# Nanobody variants against a bacterial thioredoxin domain-containing protein

Target, a thioredoxin domain-containing protein: MSLEKLDTNTFEQLIYDEGKACLVMFSRKNCHVCQKVTPVLEELRLNYEESFGFYYVDVEEEKTLFQRFSLKGVPQILYFKDGEYKGKMAGDVEDDEVEQMIADVLED

Starting nanobody (VHH): EVQLVESGGGLVQPGRSLTLSCAASGFLSNFNELGWYRQAPGKQRELVAAILDEDAIYADSVKGRFTISRDNAKNSIYLQMNSLRPEDTALYYCAAVAKGLFRMYWGQGTQVTVSS

Backbone model:
Amino acid sequence: MSLEKLDTNTFEQLIYDEGKACLVMFSRKNCHVCQKVTPVLEELRLNYEESFGFYYVDVEEEKTLFQRFSLKGVPQILYFKDGEYKGKMAGDVEDDEVEQMIADVLED
Amino acid sequence: EVQLVESGGGLVQPGRSLTLSCAASGFLSNFNELGWYRQAPGKQRELVAAILDEDAIYADSVKGRFTISRDNAKNSIYLQMNSLRPEDTALYYCAAVAKGLFRMYWGQGTQVTVSS
């Protein structure tokens, strides 16, 4: 099962218009660390269903979004709630770290 | 708090030009992104053009016809629209993304109608 891909327009709708509580993984093809992190997020997604969204952006396709957040390198996982950036994680991550950040974002 | 006010929309014939303006209530240096979006009836809002840092980017459908620019002294951004086509008909929104928390602000929109 794969994460839902966003383009610039669907990103604007979900994050800003709807204020979705979610994370967005910025990734690219042929990224070894991205390949390690993706299954972690795919498995975690099943525990949240409607309460927290799990998405990804391909930085080669969506350069505008990559530049907007001044990101340098991939993977980067950015967290949002109520139309606001809440934080990020870079590089290799563990499921416990992601779960803790989700809890922090939802509690805020 | 931050206000963006568009002007310059109207009814024009195909092939003509319009300039849209957007006045910001604060300094443009407070924003990571300044841009124009549009929404045609029954369609999703889409990016038309944006200034990110020092670079301008454009939707493929407007490249070579539209130009985005900014005037820091007037806290304003502009969209020069040349060679207008009926498919450019839409409500045009000025948008900005603040530095820091990346909060997005929208204007109220200005209507552009391209029709014979």
């Amino acid at each position: 099962m794969s994460l839902e891909k966003l383009d610039t327009n669907t990103f604007e709708q979900l994050i800003y218009d709807e204020g979705k509580a979610c994370l967005v993984m910025f990734s690219r093809k042929n990224c070894h660390v991205c390949q390690k992190v993706t299954p972690v997020l795919e498995e975690l997604r099943l525990n949240y269903e409607e309460s927290f969204g799990f998405y990804y952006v391909d930085v080669e396709e969506e350069k505008t979004l990559f530049q907007r957040f001044s990101l340098k390198g991939v993977p980067q996982i950015l967290y949002f709630k109520d139309g606001e950036y809440k934080g990020k994680m870079a590089g290799d991550v563990e499921d416990d770290e992601v779960e803790q950040m989700i809890a922090d974002v939802l509690e805020d | 708090e931050v206000q963006l006010v568009e002007s310059g929309g109207g009814l024009v014939q195909p092939g003509r030009s319009l300039t849209l303006s957007c006045a910001a209530s604060g300094f443009l240096s407070n924003f990571n992104e300044l841009g124009w979006y549009r929404q045609a009836p029954g369609k999703q809002r889409e990016l038309v053009a944006a200034i990110l840092d020092e670079d301008a980017i454009y939707a493929d459908s407007v490249k070579g016809r539209f130009t985005i620019s900014r005037d820091n002294a007037k806290n304003s951004i502009y969209l020069q629209m040349n060679s207008l086509r009926p498919e450019d008909t839409a409500l045009y929104y000025c948008a900005a993304v603040a530095k820091g928390l990346f909060r997005m602000y929208w204007g109220q929109g200005t209507q552009v109608t391209v029709s014979s």

The site was largely helical, taking in the target's E12, Y16 and D17 on one stretch and T64, Q67, R68 and F69 on another, along with strand residues E84 and Y85. The starting nanobody met it with all three CDR loops and part of its framework. Numbering is sequential along each chain and follows no antibody scheme.

All structures and outcomes here were predicted by a structural model and, though plausible, have not been verified by experiment.

## Trial 1: L101G

L101, in the binder's CDR3, only grazed the target's Y85. With glycine in its place, the nanobody was predicted to bind far worse, and the starting design remained the running best. The variant could not be placed reliably on the target. So faint a contact does not explain this, although glycine may have made the loop too flexible.

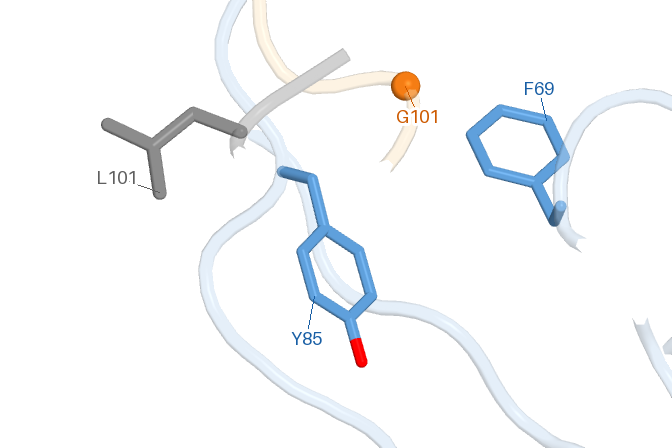
L101G laid onto the earlier design's pose near target F69 and Y85, with the old side chain gray, the new residue orange and the target's residues blue. Each close-up shows one of several predicted models, with close polar atoms joined by dashes; a bond that most other predictions lack is treated as absent in the text.

## Trial 2: N32K

Lysine replaced N32 in CDR1, which had barely reached the target's R68. The mutation was computed to be strongly favorable and was carried forward. K32 lay against target R68 and hydrogen-bonded to target S70, probably because its longer chain could both pack and reach a polar partner. Binder D53 and D55 also gained hydrogen bonds to target Q67, while binder L47 lost its backbone hydrogen bond to target N9.

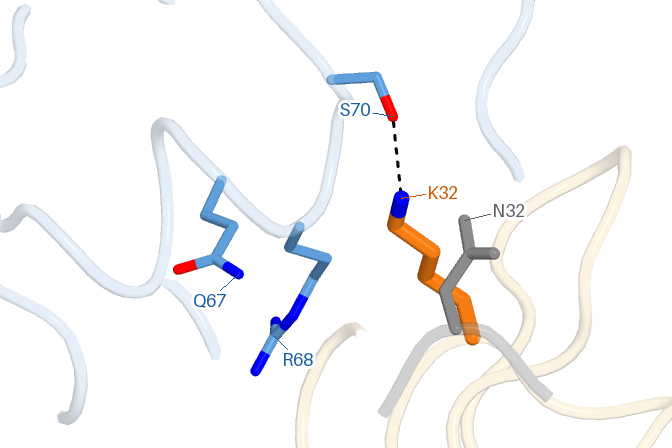
N32K with target Q67, R68 and S70.

## Trial 3: D53R

In CDR2, D53 hydrogen-bonded to the target's Q67. Changing it to arginine gave a much poorer predicted binder, which was set aside. No dependable binding pose emerged. A long, positive side chain may have been hard to accommodate where a short acid had sat, particularly with the target's R68 in the same patch.

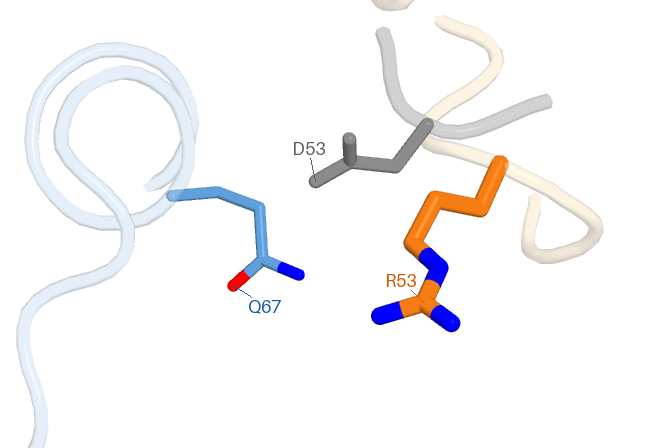
D53R beside target Q67.

## Trial 4: M104K

M104 in CDR3, which rested on the target's E12 and Y16, became lysine. Predicted binding was about the same, so the running best kept methionine. K104 preserved both packing contacts and added a salt bridge to target E12, but it also brought a positive charge close to target R68. The attraction and repulsion may have roughly cancelled.

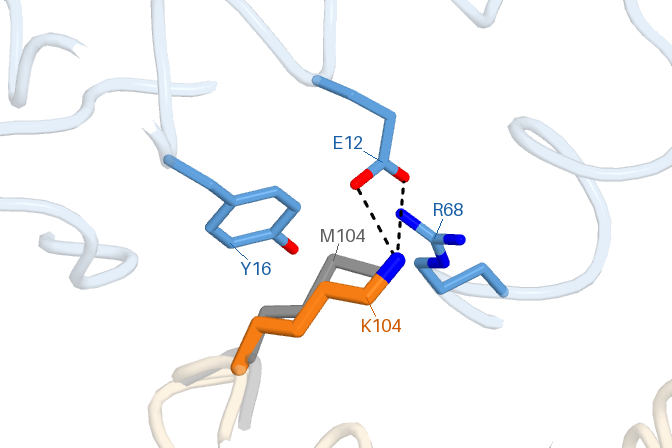
M104K among target E12, Y16 and R68.

## Trial 5: I57F

Phenylalanine replaced I57, a CDR2 residue in only glancing contact with the target's T64. This variant was predicted to bind better and became the running best. F57 packed against target T64 and Q67, suggesting that the ring covered helix surface that isoleucine could not reach. Elsewhere, binder Q44 and L47 regained hydrogen bonds to target Q13 and N9, respectively, and binder R103 settled against target E84.

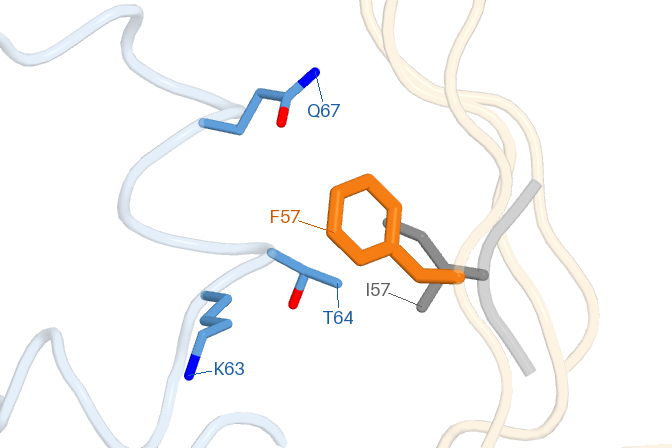
I57F with target K63, T64 and Q67.

## Trial 6: E33G/L101R/R103Y

E33 in CDR1 formed a salt bridge with target R68 while lying near the like-charged target E12. In CDR3, L101 packed against target E84 and shared a backbone hydrogen bond with target Y85, and R103 met the same E84 through packing and a salt bridge. Mutating all three was computed to be highly unfavorable, and none of the changes was kept. The variant had no reliable pose. Removing both salt bridges was a plausible cause, but the three effects could not be separated.

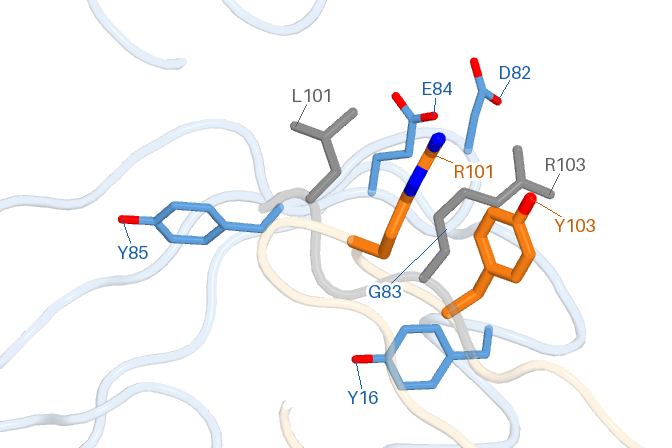
R103Y and L101R laid onto the earlier design's pose, near target Y16, E84 and Y85.

## Trial 7: F57Y

The binder's F57, lying against target T64 and Q67, was exchanged for tyrosine. The change was computed to be roughly neutral, and phenylalanine stayed. Y57 kept the packing and added a hydrogen bond to target Q67. The ring therefore seemed to be what mattered, with the new bond perhaps only repaying the cost of taking polar groups out of water.

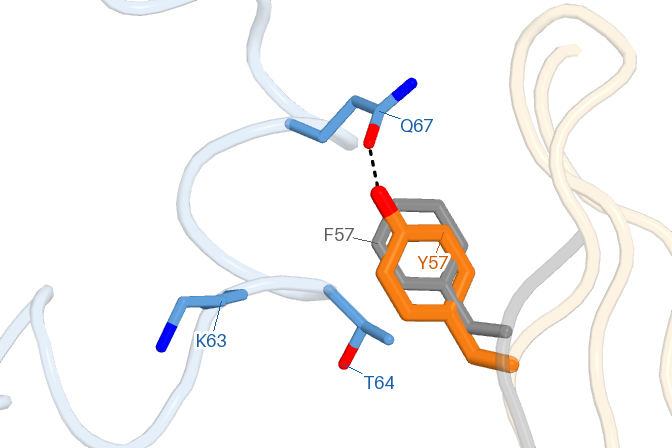
F57Y alongside target K63, T64 and Q67.

## Trial 8: L52V/G100E/M104R

L52 in CDR2 touched target T64, Q67 and R68 and made a backbone hydrogen bond to that glutamine. In CDR3, G100 brushed target Y85, and M104 sat on target E12 and Y16. The triple mutant was a better predicted binder, and all three mutations were carried forward.

V52 kept only the contacts with target Q67, and E100 had no steady partner. R104 packed against target Y16 and formed a salt bridge with target E12, though close to the positive target R68. Binder E33 was no longer near target E12, while binder F57 and L101 lost their packing on target T64 and E84, respectively. These mixed changes did not single out a cause.

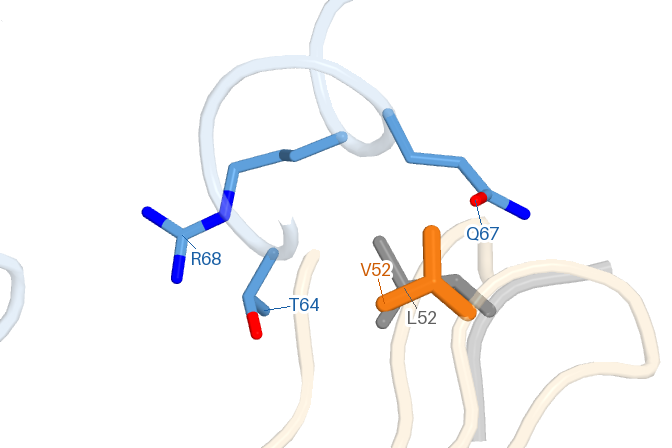
L52V with target T64, Q67 and R68.

## Trial 9: K32S/D55N/R104V

Before this trial, binder K32 engaged target R68 and S70, D55 in CDR2 hydrogen-bonded to target Q67, and binder R104 contacted target E12 and Y16. With the three replaced, the design was predicted to bind much worse, leaving the running best unchanged. No convincing complex was obtained. Serine probably lacked lysine's reach, but either of the other mutations could also have contributed.

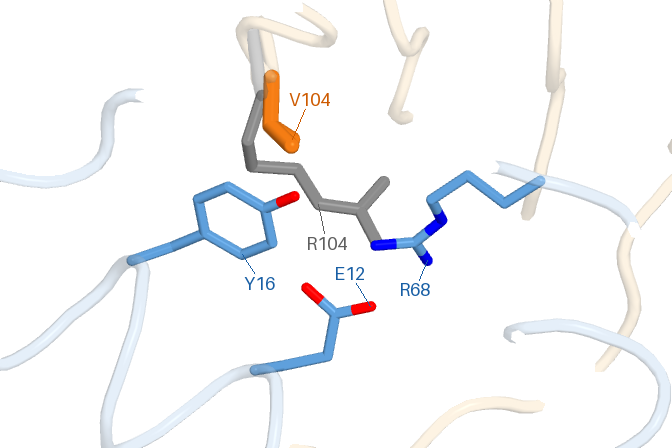
R104V near target E12, Y16 and R68.

## Trial 10: R104L

Leucine replaced the binder's R104, which paired with target E12 and rested on target Y16, close to target R68. Predicted binding hardly moved, and arginine was retained. L104 packed against target E12 and Y16. Binder L101 regained its backbone bond with target Y85 and binder F102 reached target R68, while binder E33 again approached target E12. The salt bridge at 104 appeared dispensable as long as a side chain filled the space.

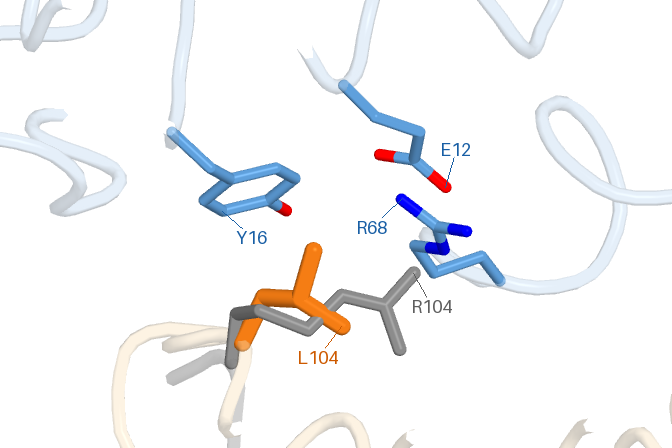
R104L with target E12, Y16 and R68.

## Trial 11: R104G

The same arginine was changed to glycine, removing the side chain that met target E12 and Y16. The result was a poorer predicted binder and was not kept. G104 scarcely contacted target Y16, and added contacts from binder L101 and F102 did not make up for it. Since leucine had been tolerated, lost packing or a looser loop was a likelier cause than lost charge.

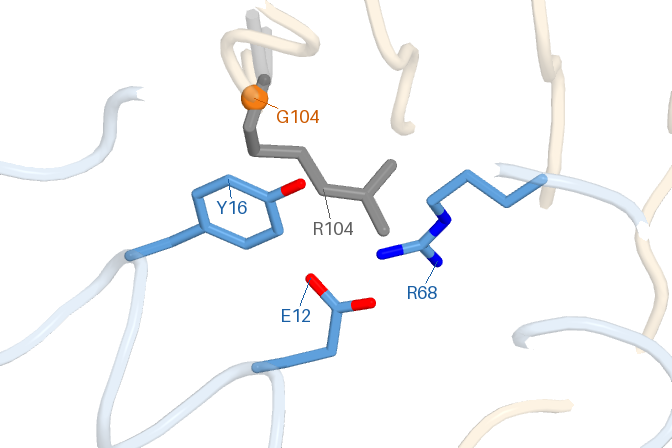
R104G facing target E12, Y16 and R68.

## Trial 12: N30I/V97I/R104M

N30 in CDR1 had no lasting contact with the target. In CDR3, V97 leaned on target R68, and R104 engaged target E12 and Y16. Together the three mutations were computed to be favorable, and the variant became the running best.

I30 still had no steady partner, I97 reached target Y16 as well as R68, and M104 packed against that tyrosine. Binder F57 and L101 recovered their packing on target T64 and E84, although binder E33 was again near target E12. Isoleucine's extra carbon at 97 may have improved the fit, but it was not tested alone.

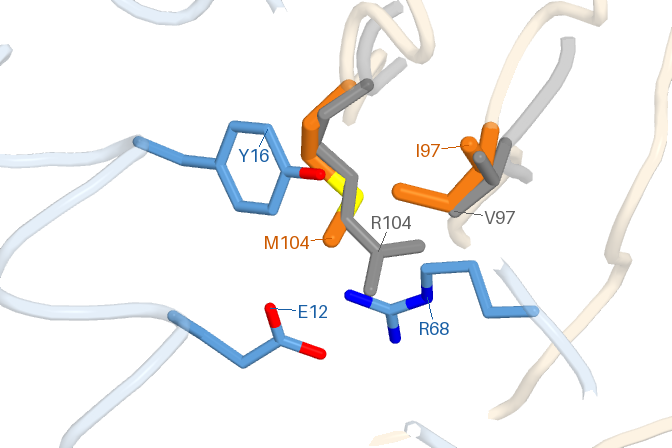
R104M and V97I with target E12, Y16 and R68.

## Trial 13: F57D

Aspartate replaced the binder's F57, which by now lay across target K63, T64 and Q67. This nanobody was predicted to bind far worse, so phenylalanine stayed. D57 made a hydrogen bond to target T64 but none of the ring's packing contacts. Although this patch of the target is polar, it seemed to favor broad coverage over a small, charged partner.

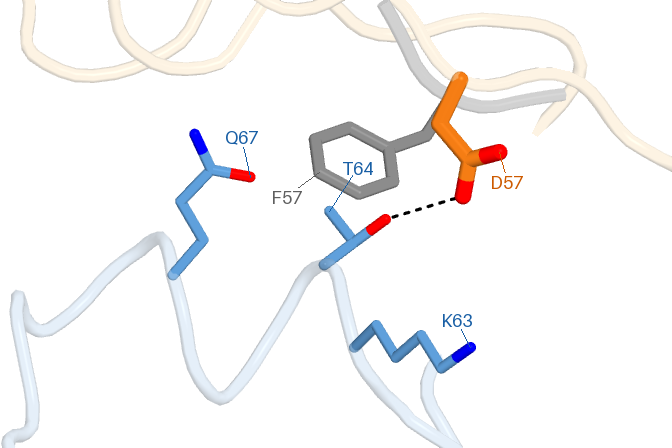
F57D beside target K63, T64 and Q67.

## Trial 14: D53I/F57V/R103K

In the running best, D53 only skimmed target Q67, F57 covered target K63, T64 and Q67, and R103 packed and paired with target E84. Substituting all three produced a far poorer predicted binder, which was dropped.

I53 and V57 made only marginal contact, and K103 found no steady partner despite keeping the positive charge. Binder V52 and D55 lost their hydrogen bonds to target Q67, and binder L47 came away from target T8. Losing the ring and the salt bridge probably both mattered, in unknown proportions.

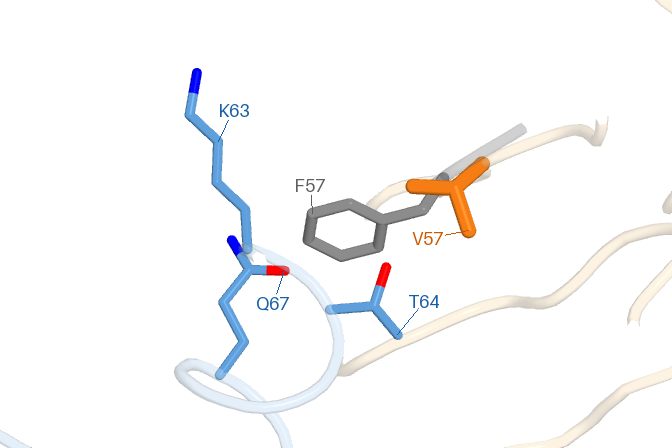
F57V with target K63, T64 and Q67.

## Trial 15: K32W/E33N/F102I

Binder K32 and E33 both engaged target R68, with the lysine also bonding to target S70. F102 in CDR3 nestled against target R68, F69 and Y85 and made a backbone hydrogen bond to target Y16. The combined change was computed to be strongly unfavorable and was not adopted. Its pose was too uncertain to read contacts from. All three original residues had touched the target's R68, so disruption there was a reasonable guess.

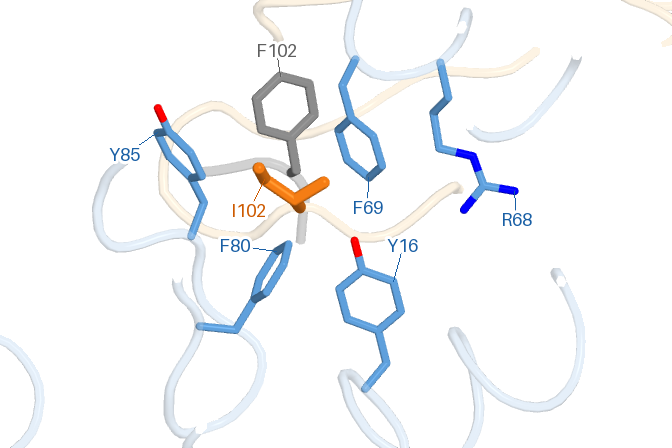
F102I among target Y16, R68, F69, F80 and Y85.

## Trial 16: E33V

Valine replaced the binder's E33, which formed a salt bridge with target R68 but sat near the acidic target E12. The variant was predicted to bind worse, and glutamate was kept. V33 packed against target R68, while binder F57 lost contact with target K63 and binder I97 with target Y16. The salt bridge was apparently worth more than relief from the nearby like charge.

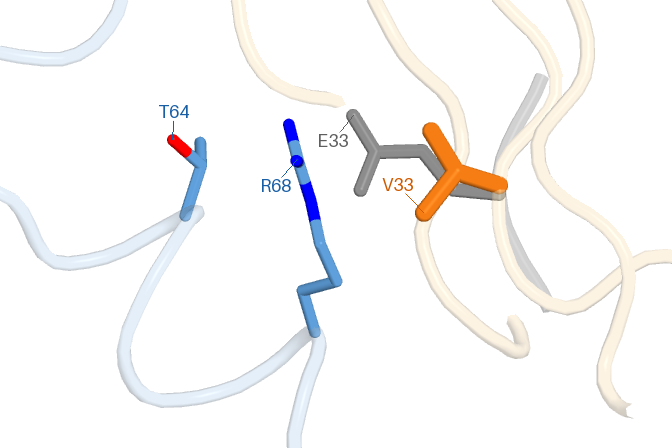
E33V near target T64 and R68.

## Trial 17: R103W

The binder's R103, which lay against target E84 and formed a salt bridge with it, became tryptophan. A much poorer predicted binder resulted, and the running best stood. The variant took up no well-defined position on the target. Tryptophan could not supply the charge pair, and its rigid bulk may also have fitted badly beside the strand.

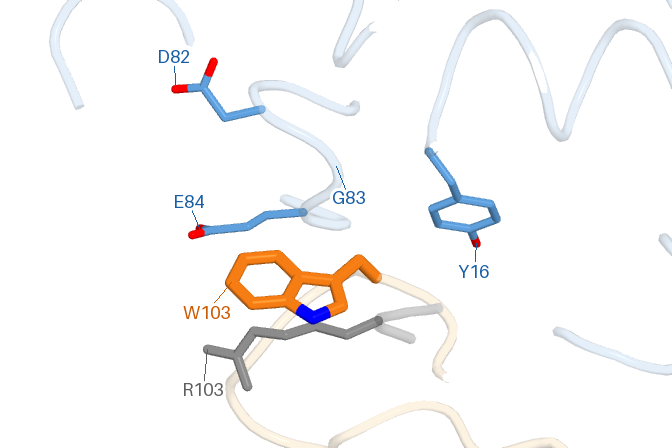
R103W with target Y16, D82, G83 and E84.

## Trial 18: F102T

Threonine replaced the binder's F102, whose ring met target R68, F69 and Y85. This was computed to be very unfavorable, and phenylalanine was retained. T102 only brushed target G83 and E84. Binder L101 traded its contacts with target E84 and Y85 for target F69, binder I97 left target Y16, and binder M104 picked up target E12. The ring probably both filled a hydrophobic patch and held CDR3 in position.

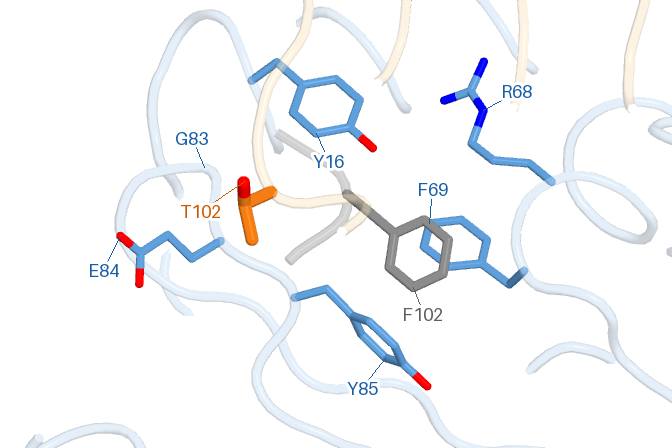
F102T with target Y16, R68, F69, G83, E84 and Y85.

## Trial 19: R103S

Binder R103, the salt-bridge partner of target E84, was shortened to serine. The design was predicted to bind worse, so arginine stayed. S103 no longer engaged target E84 and barely reached target G83. The penalty was smaller than with tryptophan, consistent with one cost for losing arginine's contacts and another for adding a bulky ring.

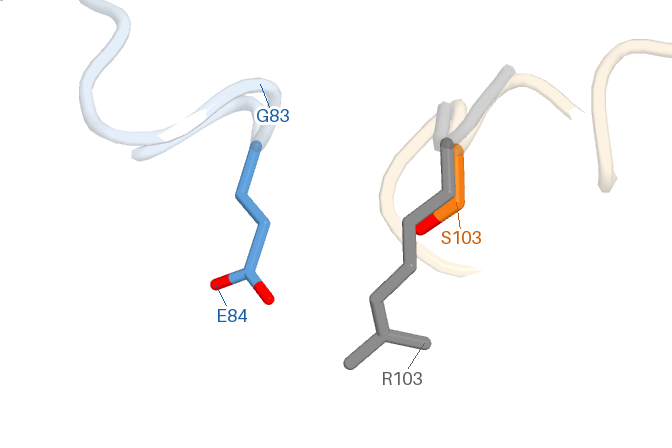
R103S beside target G83 and E84.

## The best design

The overall best was the variant from trial 12, which had a confidently modelled interface and was predicted to bind far better than the start. It differed from the start by N30I/N32K/L52V/I57F/V97I/G100E, with position 104 back at methionine.

Final sequence: EVQLVESGGGLVQPGRSLTLSCAASGFLSIFKELGWYRQAPGKQRELVAAIVDEDAFYADSVKGRFTISRDNAKNSIYLQMNSLRPEDTALYYCAAIAKELFRMYWGQGTQVTVSS

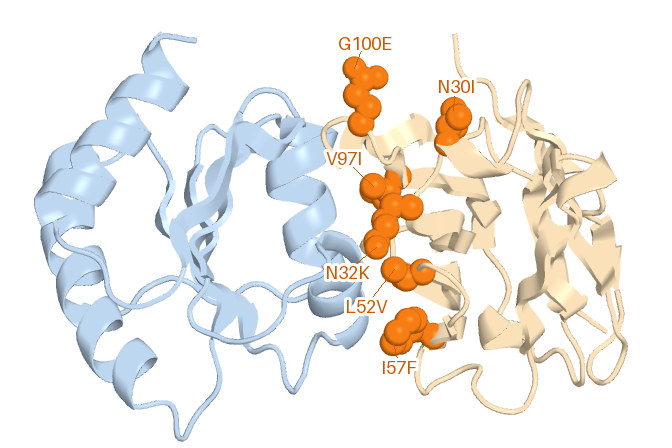
The whole final complex, with the target pale blue, the binder pale orange and the side chains that differ from the start as orange spheres.

## What this target wants from a binder

The predictions favored a binder that surrounded the target's R68. Lysine at binder position 32 packed along it and reached target S70, glutamate at 33 supplied the opposite charge, and phenylalanine at 102 met it together with target F69 and Y85. Isoleucine at 97 also joined this cluster, although its benefit, like that of binder I30, V52 and E100, was never isolated.

Around that center, the predictions favored phenylalanine or tyrosine at binder position 57 to cover target T64 and Q67, leucine at 101 beside the target's strand, and arginine at 103 to pair with target E84. Binder position 104 needed a sizeable side chain against target Y16, with charge mattering little. Framework residues Y37, Q44, R45 and L47 contacted the target between T8 and D17 but were not varied.

The predictions argued against glycine at binder positions 101 and 104, small polar residues in place of the rings at 57 and 102, arginine at 53, and giving up the salt bridges at 33 and 103, especially for tryptophan at 103. An extra hydrogen bond at 57 or salt bridge at 104 brought no clear predicted gain where the side chain already packed well.